Biochemist: The target is a DUF2288 domain-containing protein from Myxococcota: MSLREKLEAEVLPATWAALEPHARRNALFVVAEGTELVDAAVAVASDDQETVGRWIQDTTIRRPTLDEVTAWDEAPVAFYAIIVQPFVLCRPIG

The starting minibinder is: GVSELLSDEEFEDVRLRFMRQFEGYKAVSREDAFSYLETLLAIKGIDATDEVIEELVDILLDERVSTGESEPLPRVRRYLREVAAQ

Predicted starting complex, target first:
Amino acid sequence: MSLREKLEAEVLPATWAALEPHARRNALFVVAEGTELVDAAVAVASDDQETVGRWIQDTTIRRPTLDEVTAWDEAPVAFYAIIVQPFVLCRPIG
Amino acid sequence: GVSELLSDEEFEDVRLRFMRQFEGYKAVSREDAFSYLETLLAIKGIDATDEVIEELVDILLDERVSTGESEPLPRVRRYLREVAAQ
Repeated sequence: MSLREKLEAEVLPATWAALEPHARRNALFVVAEGTELVDAAVAVASDDQETVGRWIQDTTIRRPTLDEVTAWDEAPVAFYAIIVQPFVLCRPIG
Repeated sequence: GVSELLSDEEFEDVRLRFMRQFEGYKAVSREDAFSYLETLLAIKGIDATDEVIEELVDILLDERVSTGESEPLPRVRRYLREVAAQ
């Protein structure tokens, strides 16, 4: 089973309540629309410095903004999430 | 305890995810195991006390061959920690 196939199996739906503590301790990253969550997880898990570096630089992988956290606190949305210790990578479903 | 909180199916799912997460690690610390299980259970919507999570750590680390200090974070994850600390 390839790394990608293994990580596809790790994706879970998550509530904001489950993810919010990770945002507060700076362990939550959001993957922008246009890049698959699993592809971001693969790049991190395989220590792909070039790809992750590029995605940080162009904000494909980023911290949630204060505005996002505030909005989600007030009107929680659902996420897809994957644990790549010590971080959680996520993307809003809607 | 664990058996009161998790059905057999839930336990097996958690066990498989734990083993996959730490596959290839030479050693896994109790702190890293606890942190992962706490996160996983929260995402799965399973409300577990610290005591139940510690029991789960005992069970799952016992199934692994070695317990000890975790390996240093790989370079990309160290970089992400720096980005997150900004």

Structural biologist: All structures and binding effects discussed here are computed predictions, not laboratory measurements.

Biochemist: With the starting binder as the reference, does the variant combining E23L, I43T and R77Y bind more tightly or more loosely?

Structural biologist: More loosely, by prediction, so the reference stays. Binder L23 cannot keep the salt bridge to target K6. In helix 2, binder I43 rests against target L12, A14, L19 and I83; the smaller, polar threonine keeps only L12 and hydrogen-bonds to target H22. Binder Y77 packs more broadly than arginine but loses a hydrogen bond to the target's Q85 backbone. Any of these could contribute.

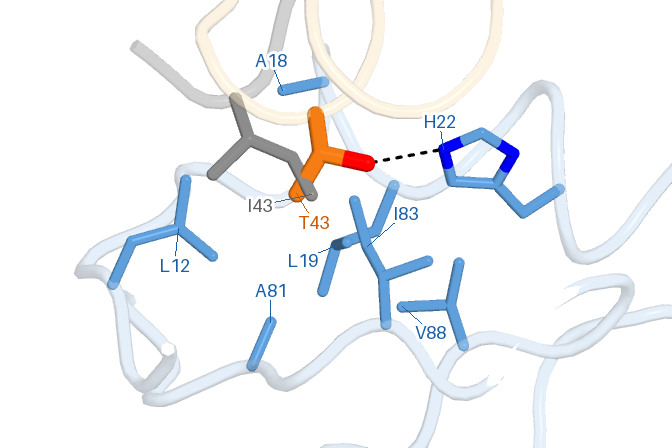
I43T near target L12, L19, H22 and I83, with the old side chain gray, the new one orange and target residues blue. The close-ups each come from a single predicted structure, whose polar contacts are dashed; a bond that most other predictions lack is treated as absent in the text.

Biochemist: What happens to affinity when R75M is introduced?

Structural biologist: Predicted affinity holds steady, and a tie leaves the reference unchanged. At this helix 4 position, methionine still lies against target Q49 and keeps the backbone hydrogen bond to target D47, suggesting arginine's charge is dispensable.

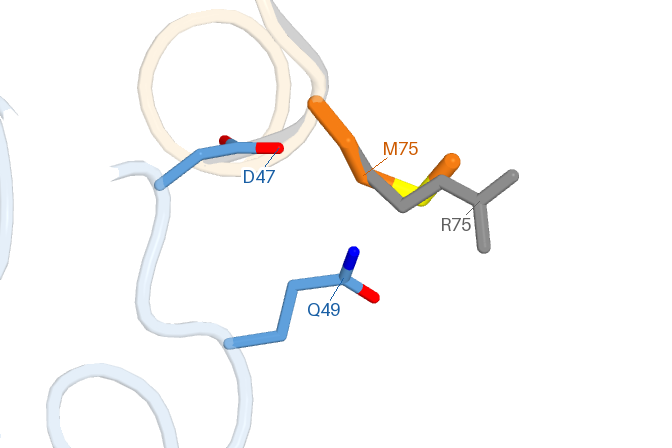
R75M beside target D47 and Q49.

Biochemist: Is binding lower or higher after E23D, R75Y and L80R?

Structural biologist: It is predicted to be lower, and the binder shifts position. Binder D23 retains the salt bridge to target K6, but Y75 and R80 make no lasting contact. The original helix 4 leucine sits among target F29, V44, I56 and F87, a hydrophobic patch that probably suits charged arginine poorly, though that mutation isn't isolated.

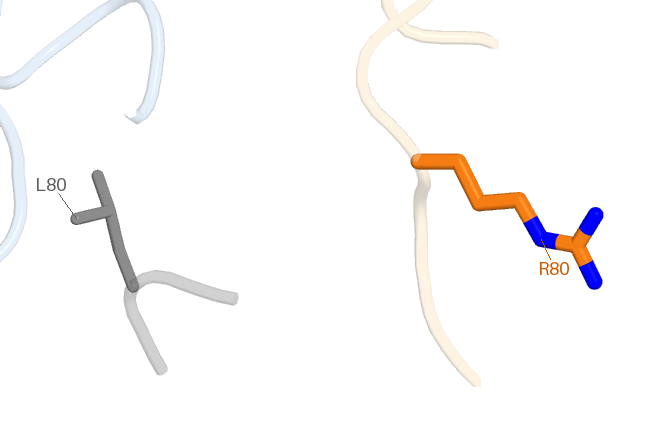
L80R, with the old binder superimposed on the new pose.

Biochemist: Should R75K be considered a downgrade from the reference?

Structural biologist: No, it is modelled as essentially a lateral move. Lysine also offers a long, flexible chain to target Q49, and the bond to target D47 persists through the binder's backbone.

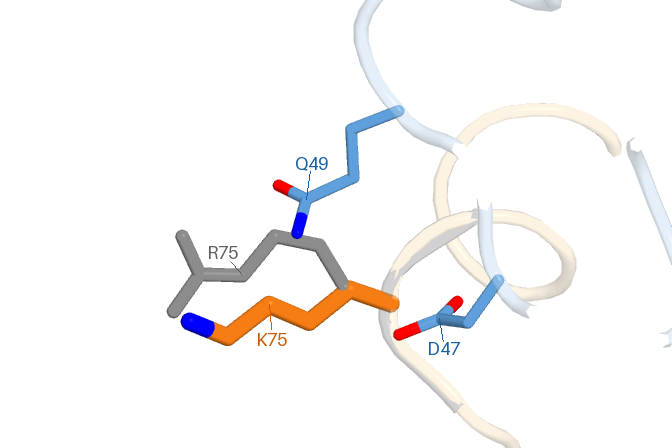
R75K with target D47 and Q49.

Biochemist: Is binding enhanced by R77K?

Structural biologist: No, computed binding is essentially unaltered. In helix 4, lysine reproduces arginine's packing against target V44 and F87 and its hydrogen bond to the target's Q85 backbone. A hydrocarbon stem ending in a hydrogen-bond donor seems sufficient.

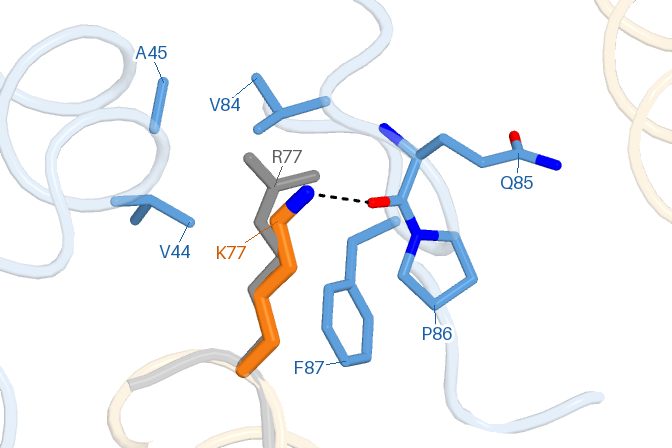
R77K near target V44, Q85 and F87.

Biochemist: Does I43A make a tighter or a looser binder?

Structural biologist: A far looser one, by prediction, with no reliable placement on the target. Alanine is presumably too short to cover target L12, A14, L19 and I83 as isoleucine does. This lone mutation points to binder I43 as a hydrophobic anchor.

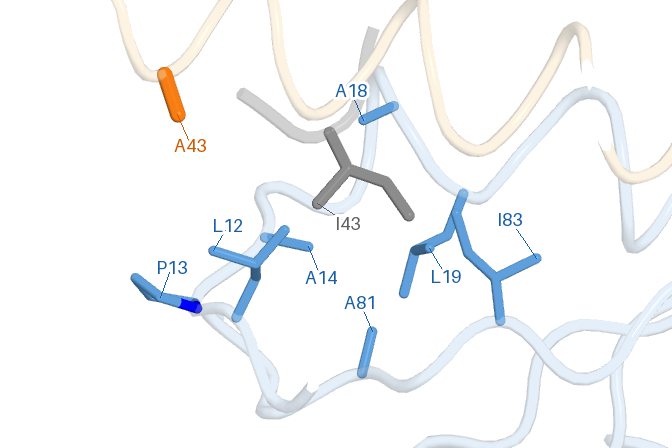
I43A overlaid on the earlier design's pose, near target L12, A14, L19 and I83.

Biochemist: How does affinity respond to R75Q?

Structural biologist: It is expected to hold steady. Glutamine keeps the contacts with target D47 and Q49, and its amide adds a hydrogen bond to the latter. That may gain little because water competes for the same groups.

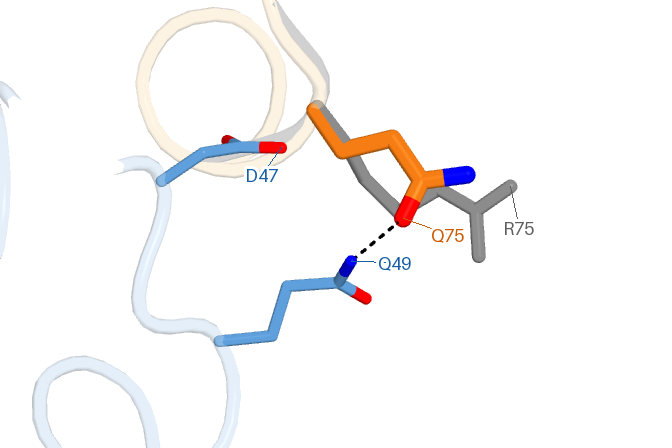
R75Q next to target D47 and Q49.

Biochemist: Is binding lower or higher after R81L?

Structural biologist: Neither; the prediction is essentially the same. This helix 4 arginine only grazes target F87, whereas leucine settles against the ring. Elsewhere, binder T39 loses its hydrogen bond to target H22. The added hydrophobic contact brings no evident net benefit.

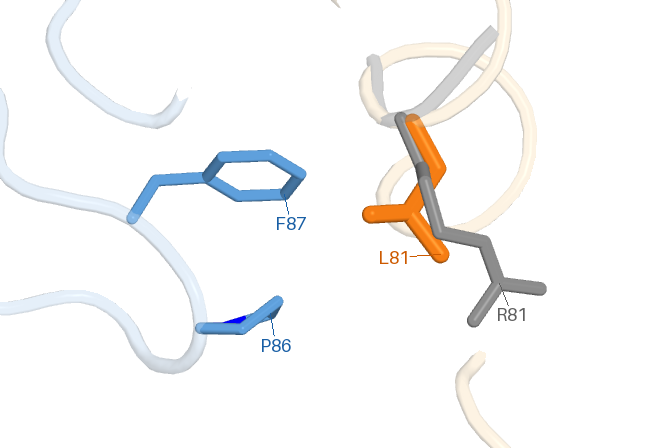
R81L beside target P86 and F87.

Biochemist: Would L80A count as a downgrade?

Structural biologist: Yes, a predicted downgrade. Alanine still reaches target F87 but gives up F29, V44 and I56. Nearby, binder R75, V76 and V83 lose packing against target Q49, V44 and I56, respectively. Leucine apparently both fills the hydrophobic patch and helps seat helix 4.

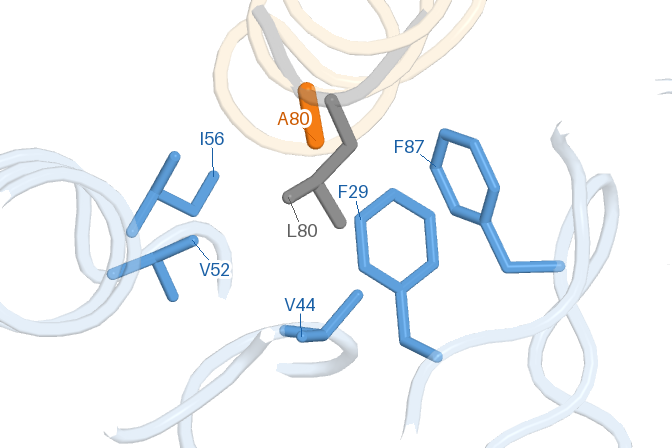
L80A among target F29, V44, I56 and F87.

Biochemist: Does R64E enhance binding?

Structural biologist: Yes, predicted binding is enhanced, and this variant becomes the reference. Neither residue at this loop position touches the target consistently, and binder T39 loses its hydrogen bond to target H22, so contacts don't explain the gain. The charge reversal might act through the binder's own fold.

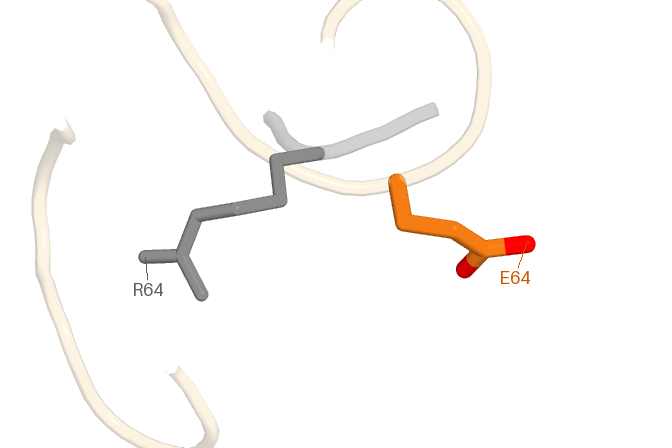
R64E, with no target residue close enough to draw.

Biochemist: Relative to that reference, is the S35D variant tighter or looser?

Structural biologist: Neither; computed affinity matches the reference, which keeps serine. Both side chains merely brush target Q85 from helix 2, so the added charge seems to find no partner.

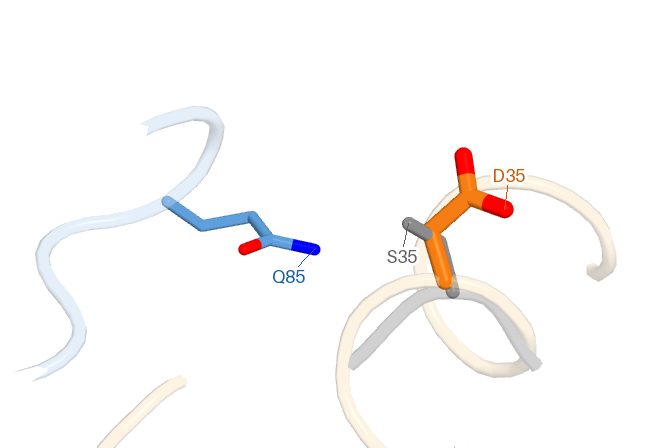
S35D near target Q85.

Biochemist: What does T67V do to affinity?

Structural biologist: Modelled affinity holds steady. Replacing a hydroxyl with a methyl leaves this loop residue without a stable target contact. Binder T39 regains its hydrogen bond to target H22, a bond that comes and goes without tracking the outcomes.

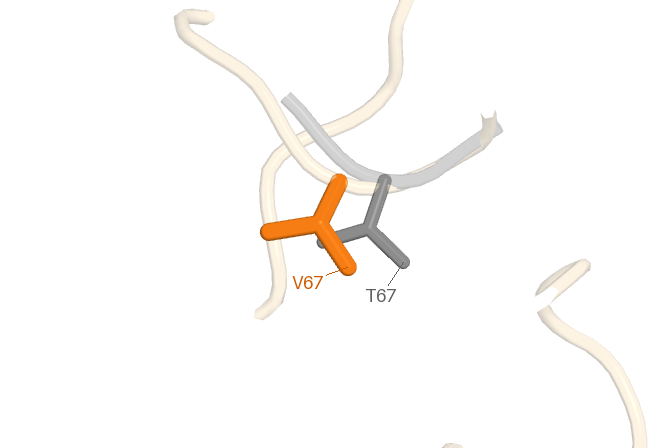
T67V, with no target residue within drawing range.

Biochemist: Is binding lower or higher with R17P, R20E and D32G together?

Structural biologist: Far lower, by prediction, and no dependable complex emerges. In helix 1, binder R17 and R20 form salt bridges with target E10. Proline removes one positive charge, and glutamate reverses the other. Proline can also disrupt that helix, while glycine may loosen helix 2, where binder D32 skims target Q85. These possible causes can't be separated.

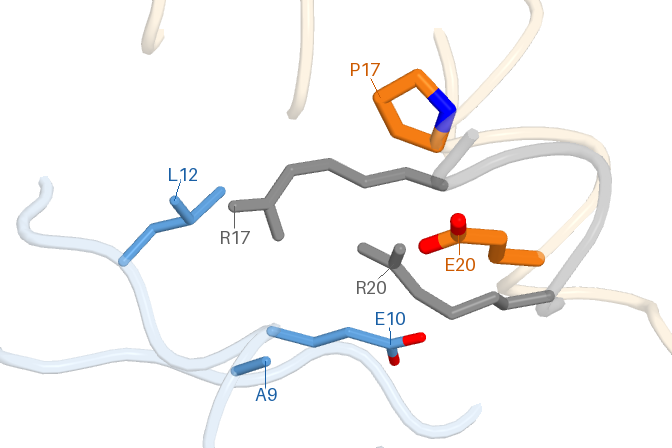
R17P and R20E near target A9, E10 and L12.

Biochemist: Is A42G a downgrade?

Structural biologist: No, it is a predicted upgrade and joins R64E in the reference. Both residues make only glancing contact with target A18, while binder I43 stops packing against target A14. Removing the methyl might let helix 2 settle differently, but the contacts give no clear explanation.

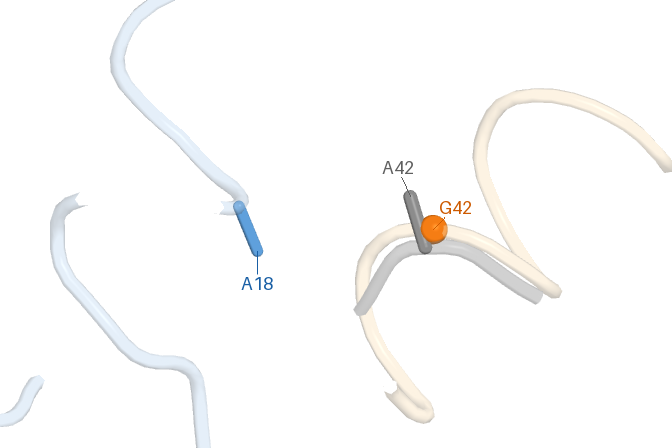
A42G beside target A18.

Biochemist: Is binding enhanced by L80F?

Structural biologist: No, computed binding is diminished. Phenylalanine keeps leucine's partners and also reaches target V52 and I61, but binder R77 loses its packing with target F87, and binder A84 with target F29. The larger ring may push its neighbours away. With alanine also unfavorable, leucine's size seems a better match.

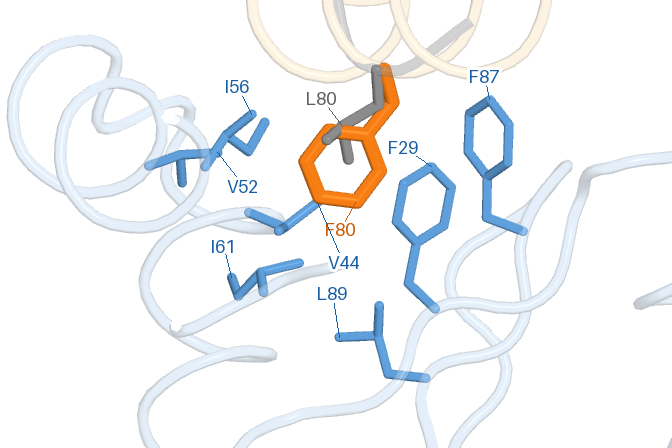
L80F among target F29, V44, V52, I56, I61 and F87.

Biochemist: Does combining L40P, V76S and L80F give a tighter or a looser binder?

Structural biologist: A much looser one is predicted, with no trustworthy bound arrangement. In the reference, binder L40 meets target I83, and binder V76 nestles against target V44, V52 and D47 through Q49. Proline could distort helix 2, and serine offers less hydrophobic surface. L80F is already unfavorable alone; the others probably deepen the loss, in unknown shares.

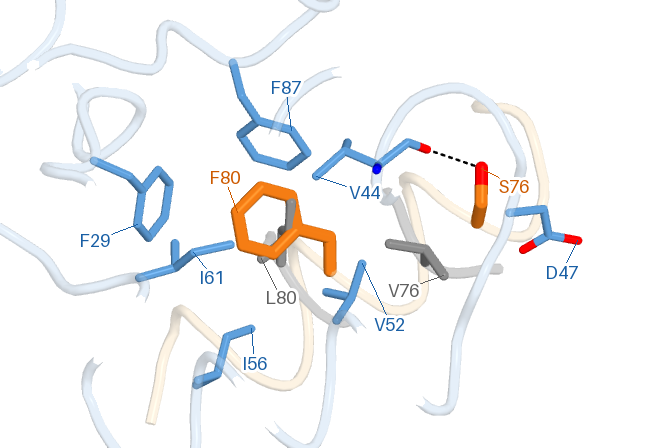
L80F and V76S near target F29, V44, D47, V52 and F87.

Biochemist: What happens to affinity with S35D, I59R and E71P?

Structural biologist: Predicted affinity rises, and all three enter the reference. Binder position 35 still only grazes target Q85, while positions 59, in helix 3, and 71, in a loop, lack lasting target contacts before and after. Arginine might suit the helix surface, or proline stiffen the loop. S35D alone is neutral in an earlier reference, but contacts don't reveal what helps here.

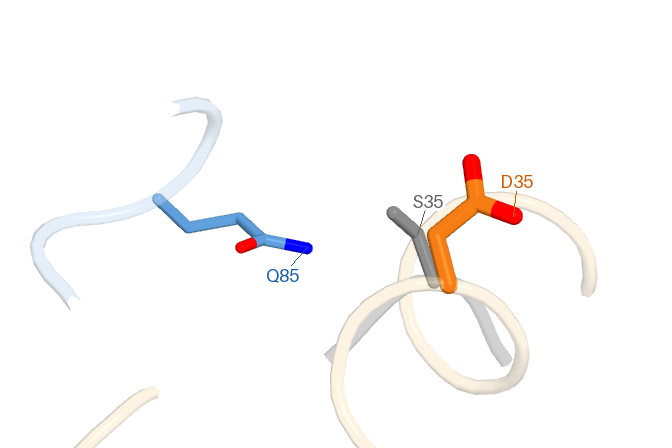
S35D alongside target Q85.

Biochemist: Is binding lower or higher after E23L, I43Q and A84V?

Structural biologist: It is modelled as far lower, with the binder's placement uncertain. E23L removes the charge that pairs with target K6. I43Q puts a polar amide where isoleucine now meets target L12, L19, I83 and V88, and A84V adds bulk beside target N26 and F29. Damage to the anchor would fit the I43A result, but any of these could contribute.

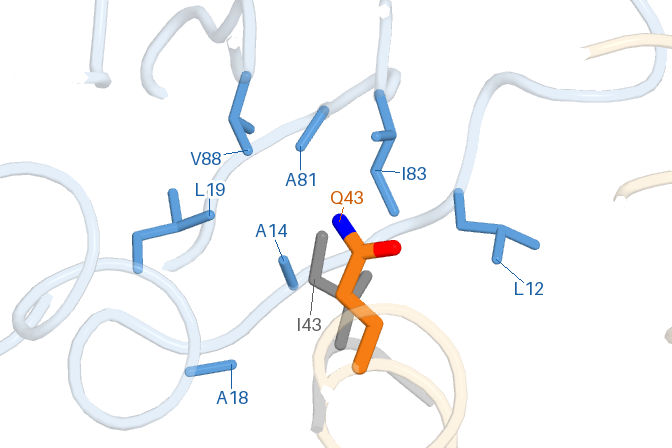
I43Q near target L12, L19, I83 and V88.

Biochemist: Should P74F be considered a downgrade?

Structural biologist: Yes, a large predicted downgrade. Either residue only brushes target D47, yet binder I43 loses packing against target V88, and binder R77 against target V44. Proline's rigid ring may shape the loop before helix 4 in a way phenylalanine cannot.

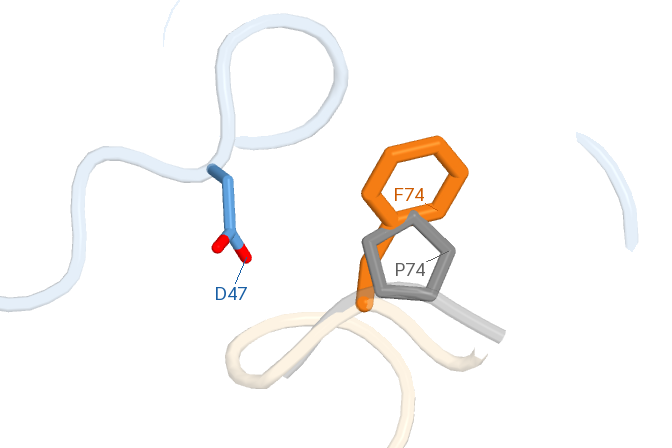
P74F beside target D47.

Biochemist: Which design comes out best overall?

Structural biologist: The one carrying S35D, A42G, I59R, R64E and E71P, predicted to bind far better than the start: GVSELLSDEEFEDVRLRFMRQFEGYKAVSREDAFDYLETLLGIKGIDATDEVIEELVDRLLDEEVSTGESPPLPRVRRYLREVAAQ

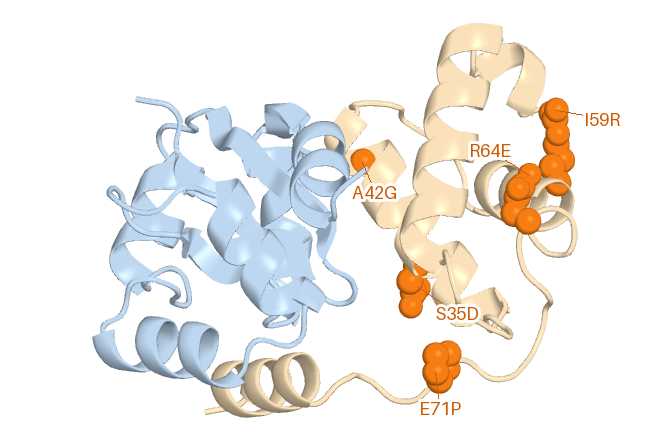
The final complex, with the target pale blue, the binder pale orange and side chains that differ from the start as orange spheres.

Biochemist: What does this target want from a binder?

Structural biologist: The predictions favor medium-sized aliphatic anchors: binder I43 against target L12, L19, I83 and V88, and binder L80 against target F29, V44, I56 and F87. Binder L40 and V76 extend that packing, while binder R17 and R20 pair with target E10, and binder E23 with target K6, although those positions change only in combinations. Binder position 77 accepts arginine or lysine, and 75 accepts several long, flexible side chains.

The predicted gains come from the interface's edge or beyond it. The predictions therefore favor exploring there while keeping binder P74, and avoiding small or polar anchors, an aromatic ring at binder position 80, and probably prolines within the contacting helices.